# A minibinder for glycine cleavage system H protein

The target is glycine cleavage system H protein from a Chloroflexota bacterium.

Target sequence: MPNNPTDLKYSESHEWVKLDGGEATLGVTAYAVEHLGDMVYAEFPNPGTILNAGDVAGTLESVKAAADLFTPVGGTVIAKNDAVEGDPALLNRDPYGAWLLKLTLSDPSQLDKLMDAVTYDAYEASQ

Starting binder: DDDDDDLFFLFYFDDDENGNTSTLRVRRRDGTIKTYEGVTPEEREEVLREYRKYRRLRRRRRQ

The two are predicted to dock like this:
């Protein structure tokens, strides 16, 4: 049984993606949150922003670290999670419930390049 | 060569054993890590300020 949710796809930079029809939801994995530490700042692009796969899609800061958030998939931002921007510690409590962005997908085939949970578990263990 | 792919990807501070300074590790997008030892609290604040300035400039380029 995988340790990471099986209904998500995963990137090498520790973002997860959930597909719902033509929409994608983006977040960061528990592994990423554990390695960053206590989250204190989050900032995401506003709805209407157009992103390409691999673009910087926001910023996270913890008490000891700062990291760029990357989107593994291209699309237009339709929502950002204001609750996470207002209380970044939500990421520490529930990384898989604390979604960051929702996008309309420009190219759903980009999900084919991402890891499933079994593959990501092995990748995570090799880090 | 002025490529944005060499800019900050992930950086973090670990407190040094002396209790007065930190070690800064910067991971670049290509996976390389640069290490800076003996970072004072004042220098740590400056690194954070420079990162936030870089972040503001990056947002302007996307607009």
């Amino acid at each position: 049984m995988p340790n990471n949710p099986t209904d998500l796809k995963y990137s090498e930079s520790h973002e997860w993606v959930k597909l719902d029809g033509g929409e994608a939801t983006l977040g960061v994995t528990a592994y990423a949150v554990e390695h960053l530490g206590d989250m204190v700042y989050a900032e995401f692009p506003n709805p209407g922003t157009i992103l390409n796969a691999g673009d910087v899609a926001g910023t996270l800061e913890s008490v000891k670290a700062a990291a760029d958030l990357f989107t593994p998939v291209g699309g237009t931002v339709i929502a950002k999670n204001d609750a996470v921007e207002g209380d970044p510690a939500l990421l520490n409590r529930d990384p898989y419930g604390a979604w960051l962005l929702k996008l309309t997908l420009s190219d759903p085939s980009q999900l084919d390049k991402l890891m499933d949970a079994v593959t990501y578990d092995a990748y995570e263990a090799s880090q | 060569d002025d490529d944005d792919d060499d800019l900050f990807f992930l950086f973090y501070f670990d407190d040094d054993e002396n209790g007065n300074t930190s070690t800064l590790r910067v991971r670049r997008r290509d996976g390389t890590i640069k290490t800076y030892e003996g970072v004072t609290p004042e220098e740590r604040e400056e690194v954070l300020r420079e990162y936030r300035k870089y972040r503001r400039l990056r947002r302007r380029r996307r607009q």

Every structure and outcome here comes from computational prediction, not from experiment.

## The first strand and the helix arginines

The first mutant, F9A, is predicted to bind about as well as the starting design, which remains the baseline. Binder Phe9 rests against target Ser13 and Phe70, and its backbone hydrogen-bonds to that of Asp68. Alanine loses only the Ser13 contact, suggesting that the ring adds little to the strand pairing.

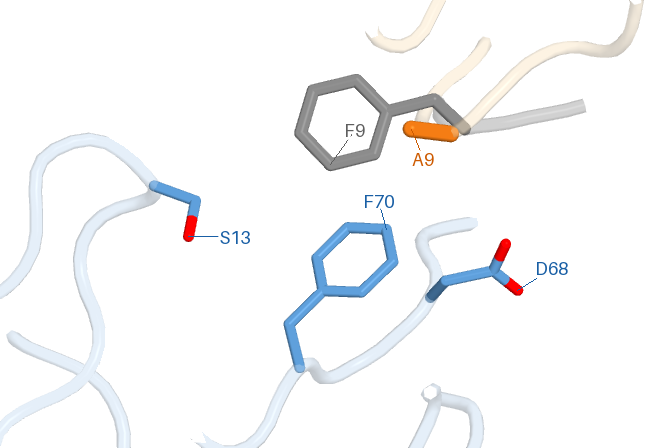
F9A near target Ser13, Asp68 and Phe70, with the old side chain gray, the new one orange and target residues blue. In every panel, a dashed line is a polar contact in that particular model; the text goes by what most predictions agree on, which may be fewer bonds.

R55Q is predicted to impair binding and is dropped. Arg55, on the binder's second helix, lies against target Tyr41 and Thr59 and forms salt bridges with Glu43 and Glu61. The mutant cannot be placed reliably, perhaps because glutamine gives up the charge pairing without supplying anything in its place.

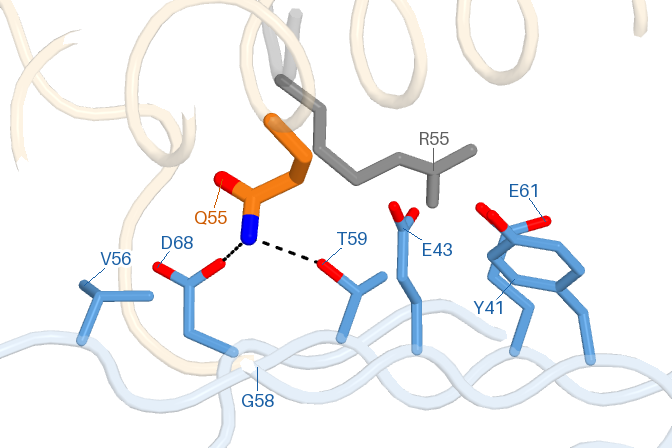
R55Q with target Tyr41, Glu43, Thr59 and Glu61.

Together, Y12E, F13S, R55S and R59F are predicted to destabilize the complex greatly, so the baseline stands. Binder Tyr12 touches target Ala65, binder Phe13 pairs its backbone with target Lys64, and both arginines bridge to target Glu43. Losing both partners of that glutamate may be costly, but no dependable structure emerges to show it.

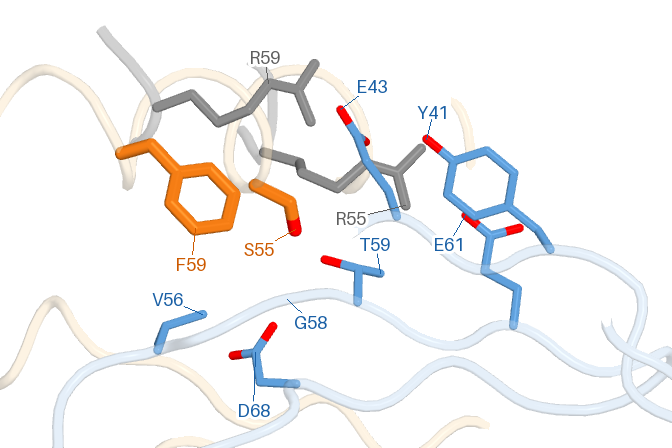
R55S and R59F overlaid on the baseline pose, near target Tyr41, Glu43 and Glu61.

The mutant with R29N, Y51E, R55Q and R58H is expected to bind far worse and is discarded. Binder Arg29 reaches target Gly54 and Phe70, while binder Tyr51 hydrogen-bonds to target Asp68 and binder Arg58 forms a salt bridge with it. The new arrangement is uncertain, but replacing three arginines and adding a glutamate plausibly suits this acidic surface poorly.

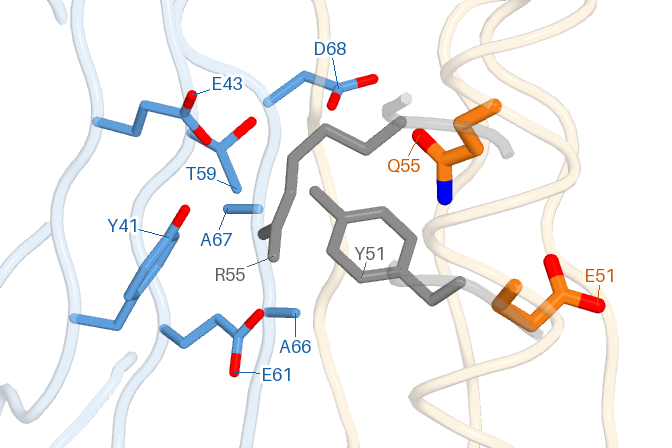
R55Q and Y51E overlaid on the baseline pose, near target Thr59, Glu61 and Asp68.

R44L is expected to hurt and is not kept. Binder Arg44 hydrogen-bonds to the backbone of target Val63, which a leucine side chain cannot do. The mutant's position becomes uncertain, so this bond may help anchor the helix.

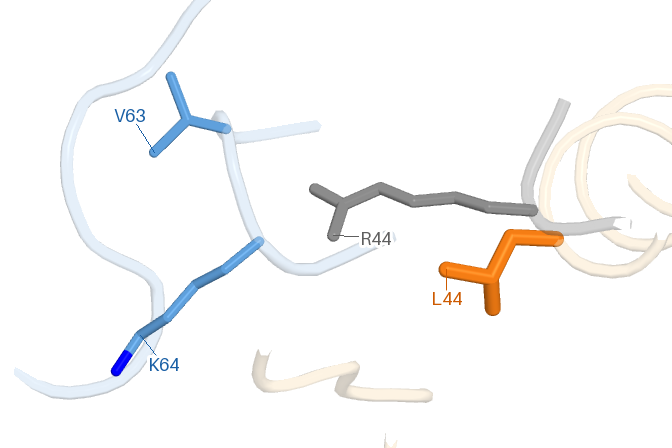
R44L beside target Val63 and Lys64.

Combining Y12K, R29Y, R55L and R58K is predicted to impair binding severely, leaving the baseline unchanged. No clear binding mode survives. Binder Lys58 preserves a positive charge, but Leu55 cannot pair with the target's glutamates, and Lys12 might be repelled by target Lys64.

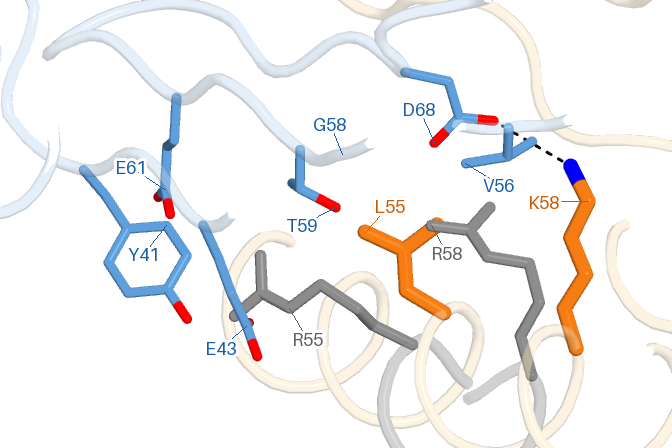
R55L and R58K with target Glu43, Val56, Glu61 and Asp68.

## Around target Ala66 and Phe70

F11I is predicted to improve binding and becomes the baseline. Binder Ile11 keeps the backbone hydrogen bond to target Ala66 but loses the ring's packing there. Binder Tyr12 now touches and hydrogen-bonds to target Lys64, while binder Arg55 lets go of target Glu43. The contacts don't clearly explain the gain, though a β-branched residue may steady the strand.

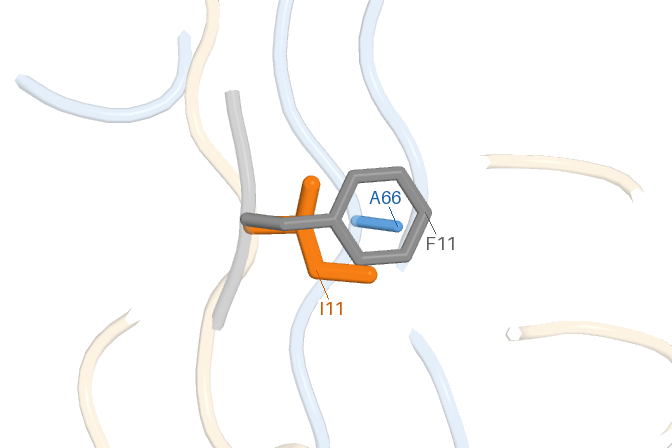
F11I beside target Ala66.

With L48Q, Y51H, R58M and R59V, the binder is predicted to bind much worse, and the mutant is dropped. Binder Gln48 only grazes target Glu61. Binder His51 still hydrogen-bonds to target Asp68 but no longer reaches Thr59. The salt bridges from binder positions 58 and 59 to target Asp68 and Glu43 disappear, as do binder Tyr12's contacts with target Lys64. New packing by binder Val59 and Phe13 apparently cannot compensate.

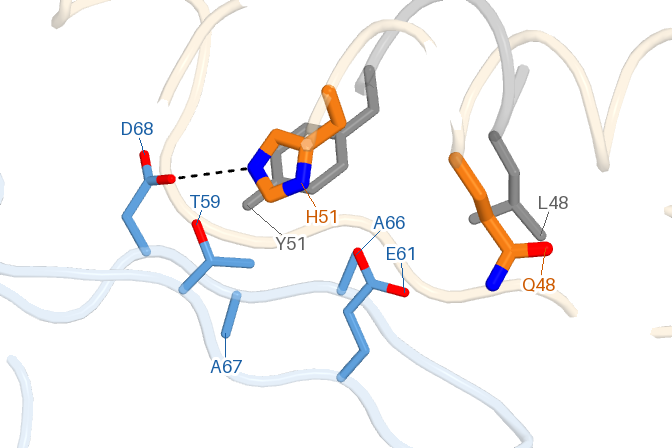
Y51H and L48Q with target Thr59, Glu61, Ala66 and Asp68.

F9Y, F13W and R29A are expected to hurt badly, so the baseline holds. The first two enlarge rings on the binder's pairing strand. The third removes the side chain that hydrogen-bonds to the backbone of target Gly54 and leans on Phe70. Without a reliable model, crowding and lost contacts cannot be told apart.

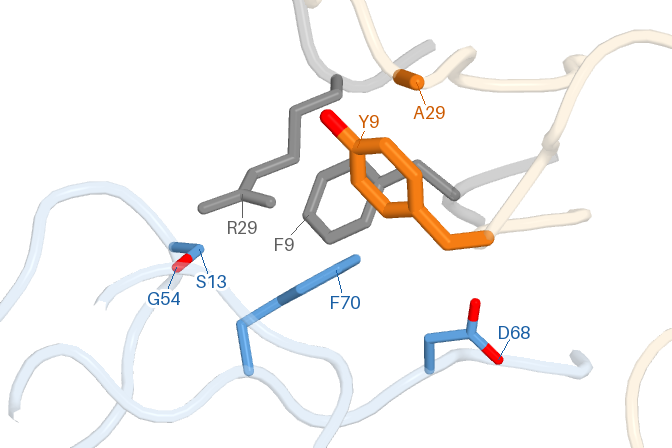
F9Y and R29A with target Ser13, Gly54, Asp68 and Phe70.

A large predicted loss of binding follows F9I, R29F, R52A and R62Q, and none is kept. Binder Arg62 hardly contacts the target, but Ala52 cannot replace the salt bridge to target Glu61, nor Phe29 the hydrogen bond to target Gly54. Either loss could contribute to the poorly defined complex.

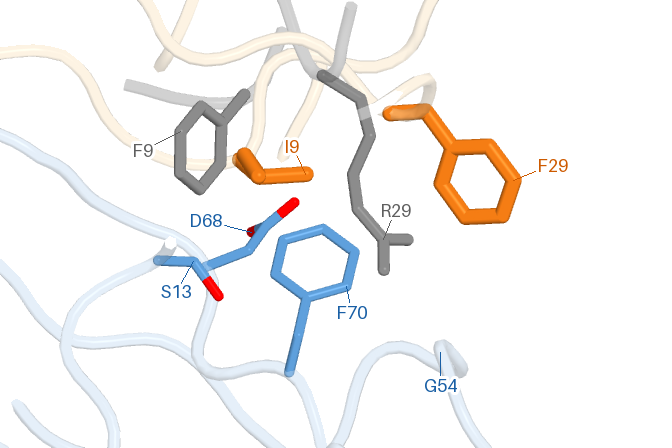
F9I and R29F with target Ser13, Gly54, Asp68 and Phe70.

The mutant carrying F9P, L10Q, I11F and Y51E is predicted to bind far worse and is set aside. Its placement is unresolved, but several hazards are apparent. Proline lacks the amide hydrogen used in strand pairing, glutamine replaces the binder leucine lying on target Ala67, and binder Glu51 would face target Asp68. I11F also reverses a favorable substitution.

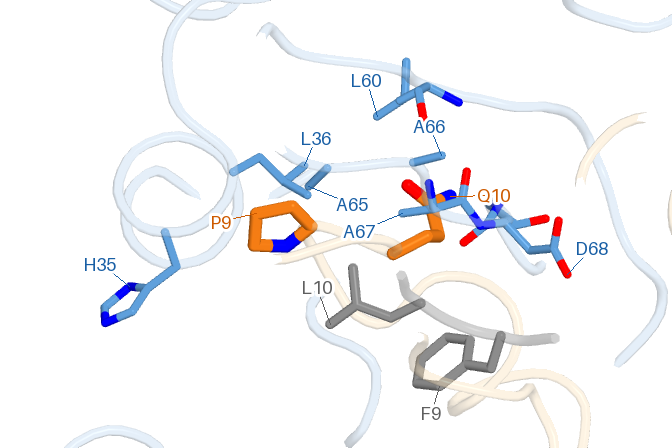
F9P and L10Q overlaid on the baseline pose, near target Leu36, Ala67 and Asp68.

F8L, R27K, R55L and R58V are predicted to destabilize the complex sharply, and the baseline stays. Binder Phe8 and Arg27 merely brush the target. Suspicion therefore falls on the helix, where hydrophobic side chains replace salt bridges to target Glu61 and Asp68, although the modelled complex is too uncertain to confirm this.

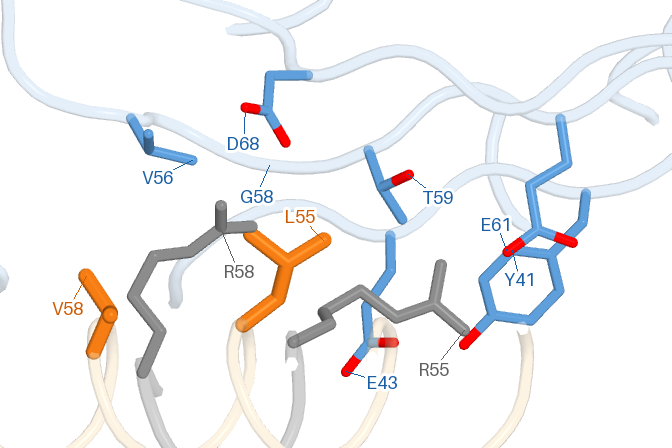
R55L and R58V with target Tyr41, Val56, Glu61 and Asp68.

Together, L10F, I11F and Y51F are predicted to impair binding heavily and are not adopted. They put rings on the binder strand opposite target Ala67 and Ala66, and remove the binder hydroxyl that bonds to target Asp68. No trustworthy structure results, and of the three only the return to Phe11 is separately predicted to be unfavorable.

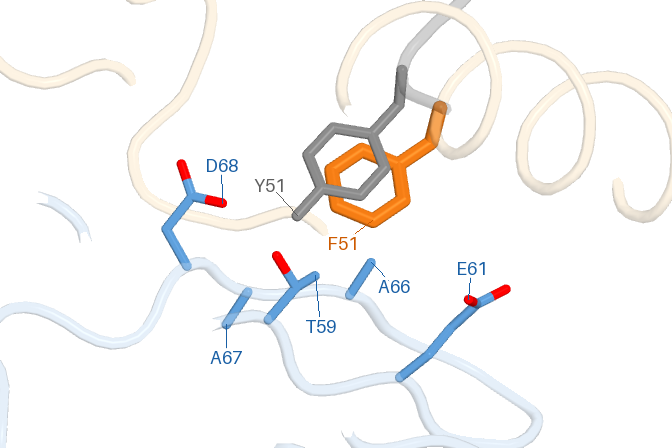
Y51F with target Thr59, Ala66, Ala67 and Asp68.

## The middle of the second helix

L48F, Y51F and R55S are predicted to stabilize the complex, giving a new baseline. The binder shifts on the target. Where Leu48 only skimmed target Ala66, Phe48 covers Glu61, Lys64, Ala65 and Ala66. Binder Phe51 lies across target Thr59, Ala66, Ala67 and Asp68, and binder Ser55 hydrogen-bonds to target Thr59, Asp68 and the Gly58 backbone. Binder Arg52 gains contact with target Tyr41, while binder Arg29 loses its bond to target Gly54.

The substitutions may cooperate, with serine taking over the bond to target Asp68 that tyrosine gave up. Y51F and R55S each appeared in a much poorer mutant, so context seems to matter.

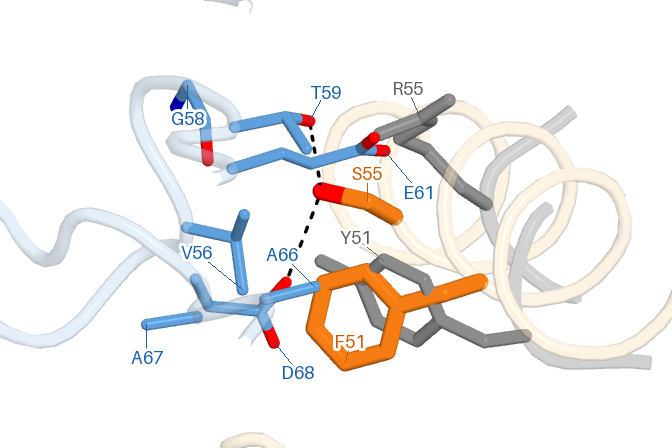
Y51F and R55S with target Gly58, Thr59, Ala66 and Asp68.

The mutant with F9Y, F51L, R52L and Q63M is expected to bind far worse and is dropped. Binder Gln63 has almost no contact to lose. Leucine, however, offers less surface than Phe51 to the target's alanines, and at binder position 52 it cannot bridge to target Glu61. These are only plausible causes, since the mutant has no settled position.

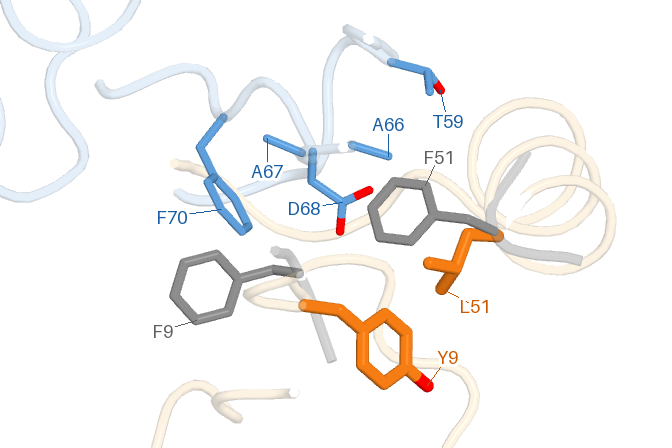
F9Y and F51L overlaid on the baseline pose, near target Thr59, Ala66, Asp68 and Phe70.

## Side chains along the paired strand

F9I, L10M, Y54A and R62A are expected to help, and all four enter the baseline. Binder Ile9 keeps the backbone bond to target Asp68 and the contact with Phe70, and binder Met10 sits on target Ala67 as leucine did. Binder Ala62 now touches target Asp55, while position 54 has no consistent contact before or after. A little packing is lost, including binder Phe48 against target Glu61, so the contacts offer no clear explanation.

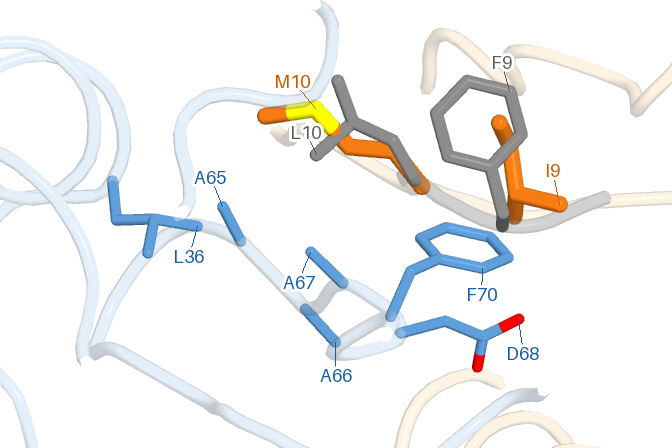
F9I and L10M with target Leu36, Ala67, Asp68 and Phe70.

With Y12E, E17P, V26A and I33V, the binder is predicted to bind better, and this mutant becomes the baseline. Binder Glu12 keeps the contact with target Ala65 and adds a salt bridge to Lys64, while binder Ile9 gains packing against target Asp68. The other three positions make no lasting target contact. The salt bridge is an attractive explanation, but Y12E is never tested alone and also appeared in a much poorer mutant.

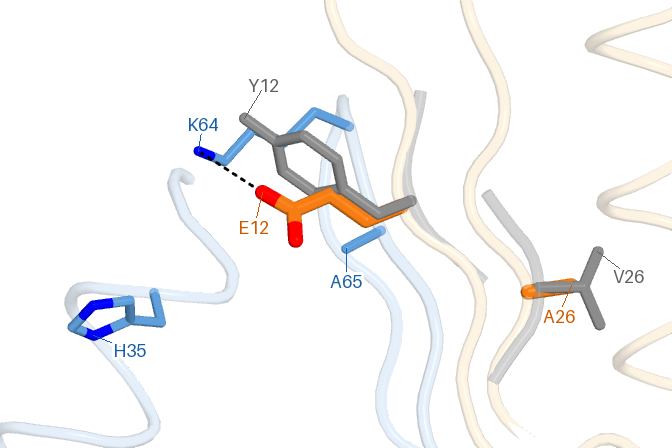
Y12E and V26A, with target His35, Lys64 and Ala65.

## What the target wants from a binder

That mutant is the best of the run, predicted to bind far better than the starting design and with a confidently modelled interface.

Final binder: DDDDDDLFIMIEFDDDPNGNTSTLRARRRDGTVKTYEGVTPEEREEVFREFRKASRLRRRRAQ

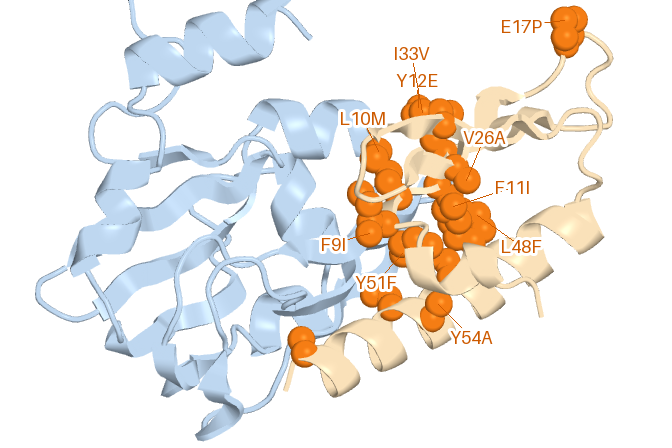
The final complex, with the target pale blue, the binder pale orange and side chains that differ from the start as orange spheres.

The predictions favor a strand whose binder residues 9, 11 and 13 pair through their backbones with target Asp68, Ala66 and Lys64. Isoleucine is preferred to phenylalanine at 11, while 9 tolerates alanine or isoleucine. Leucine or methionine at 10 covers target Ala67, and glutamate at 12 complements target Lys64.

On the helix, they favor phenylalanines at 48 and 51 over the target's Ala65–Ala67 stretch, combined with a small hydrogen-bonding serine at 55 facing target Thr59 and Asp68. Around this core, binder Arg52 pairs with target Glu61, Arg56 and Arg59 with target Glu43, and Arg58 with target Asp68. Binder Arg44 and Arg29 reach the backbones of target Val63 and Gly54, the latter bond present again in the final model.

They disfavor leucine at 44 and glutamine at 55, each tested alone. On weaker evidence from combined substitutions, they also argue against proline or larger rings in the pairing strand, an acid at 51, and replacing the arginines at 29, 52, 58 and 59.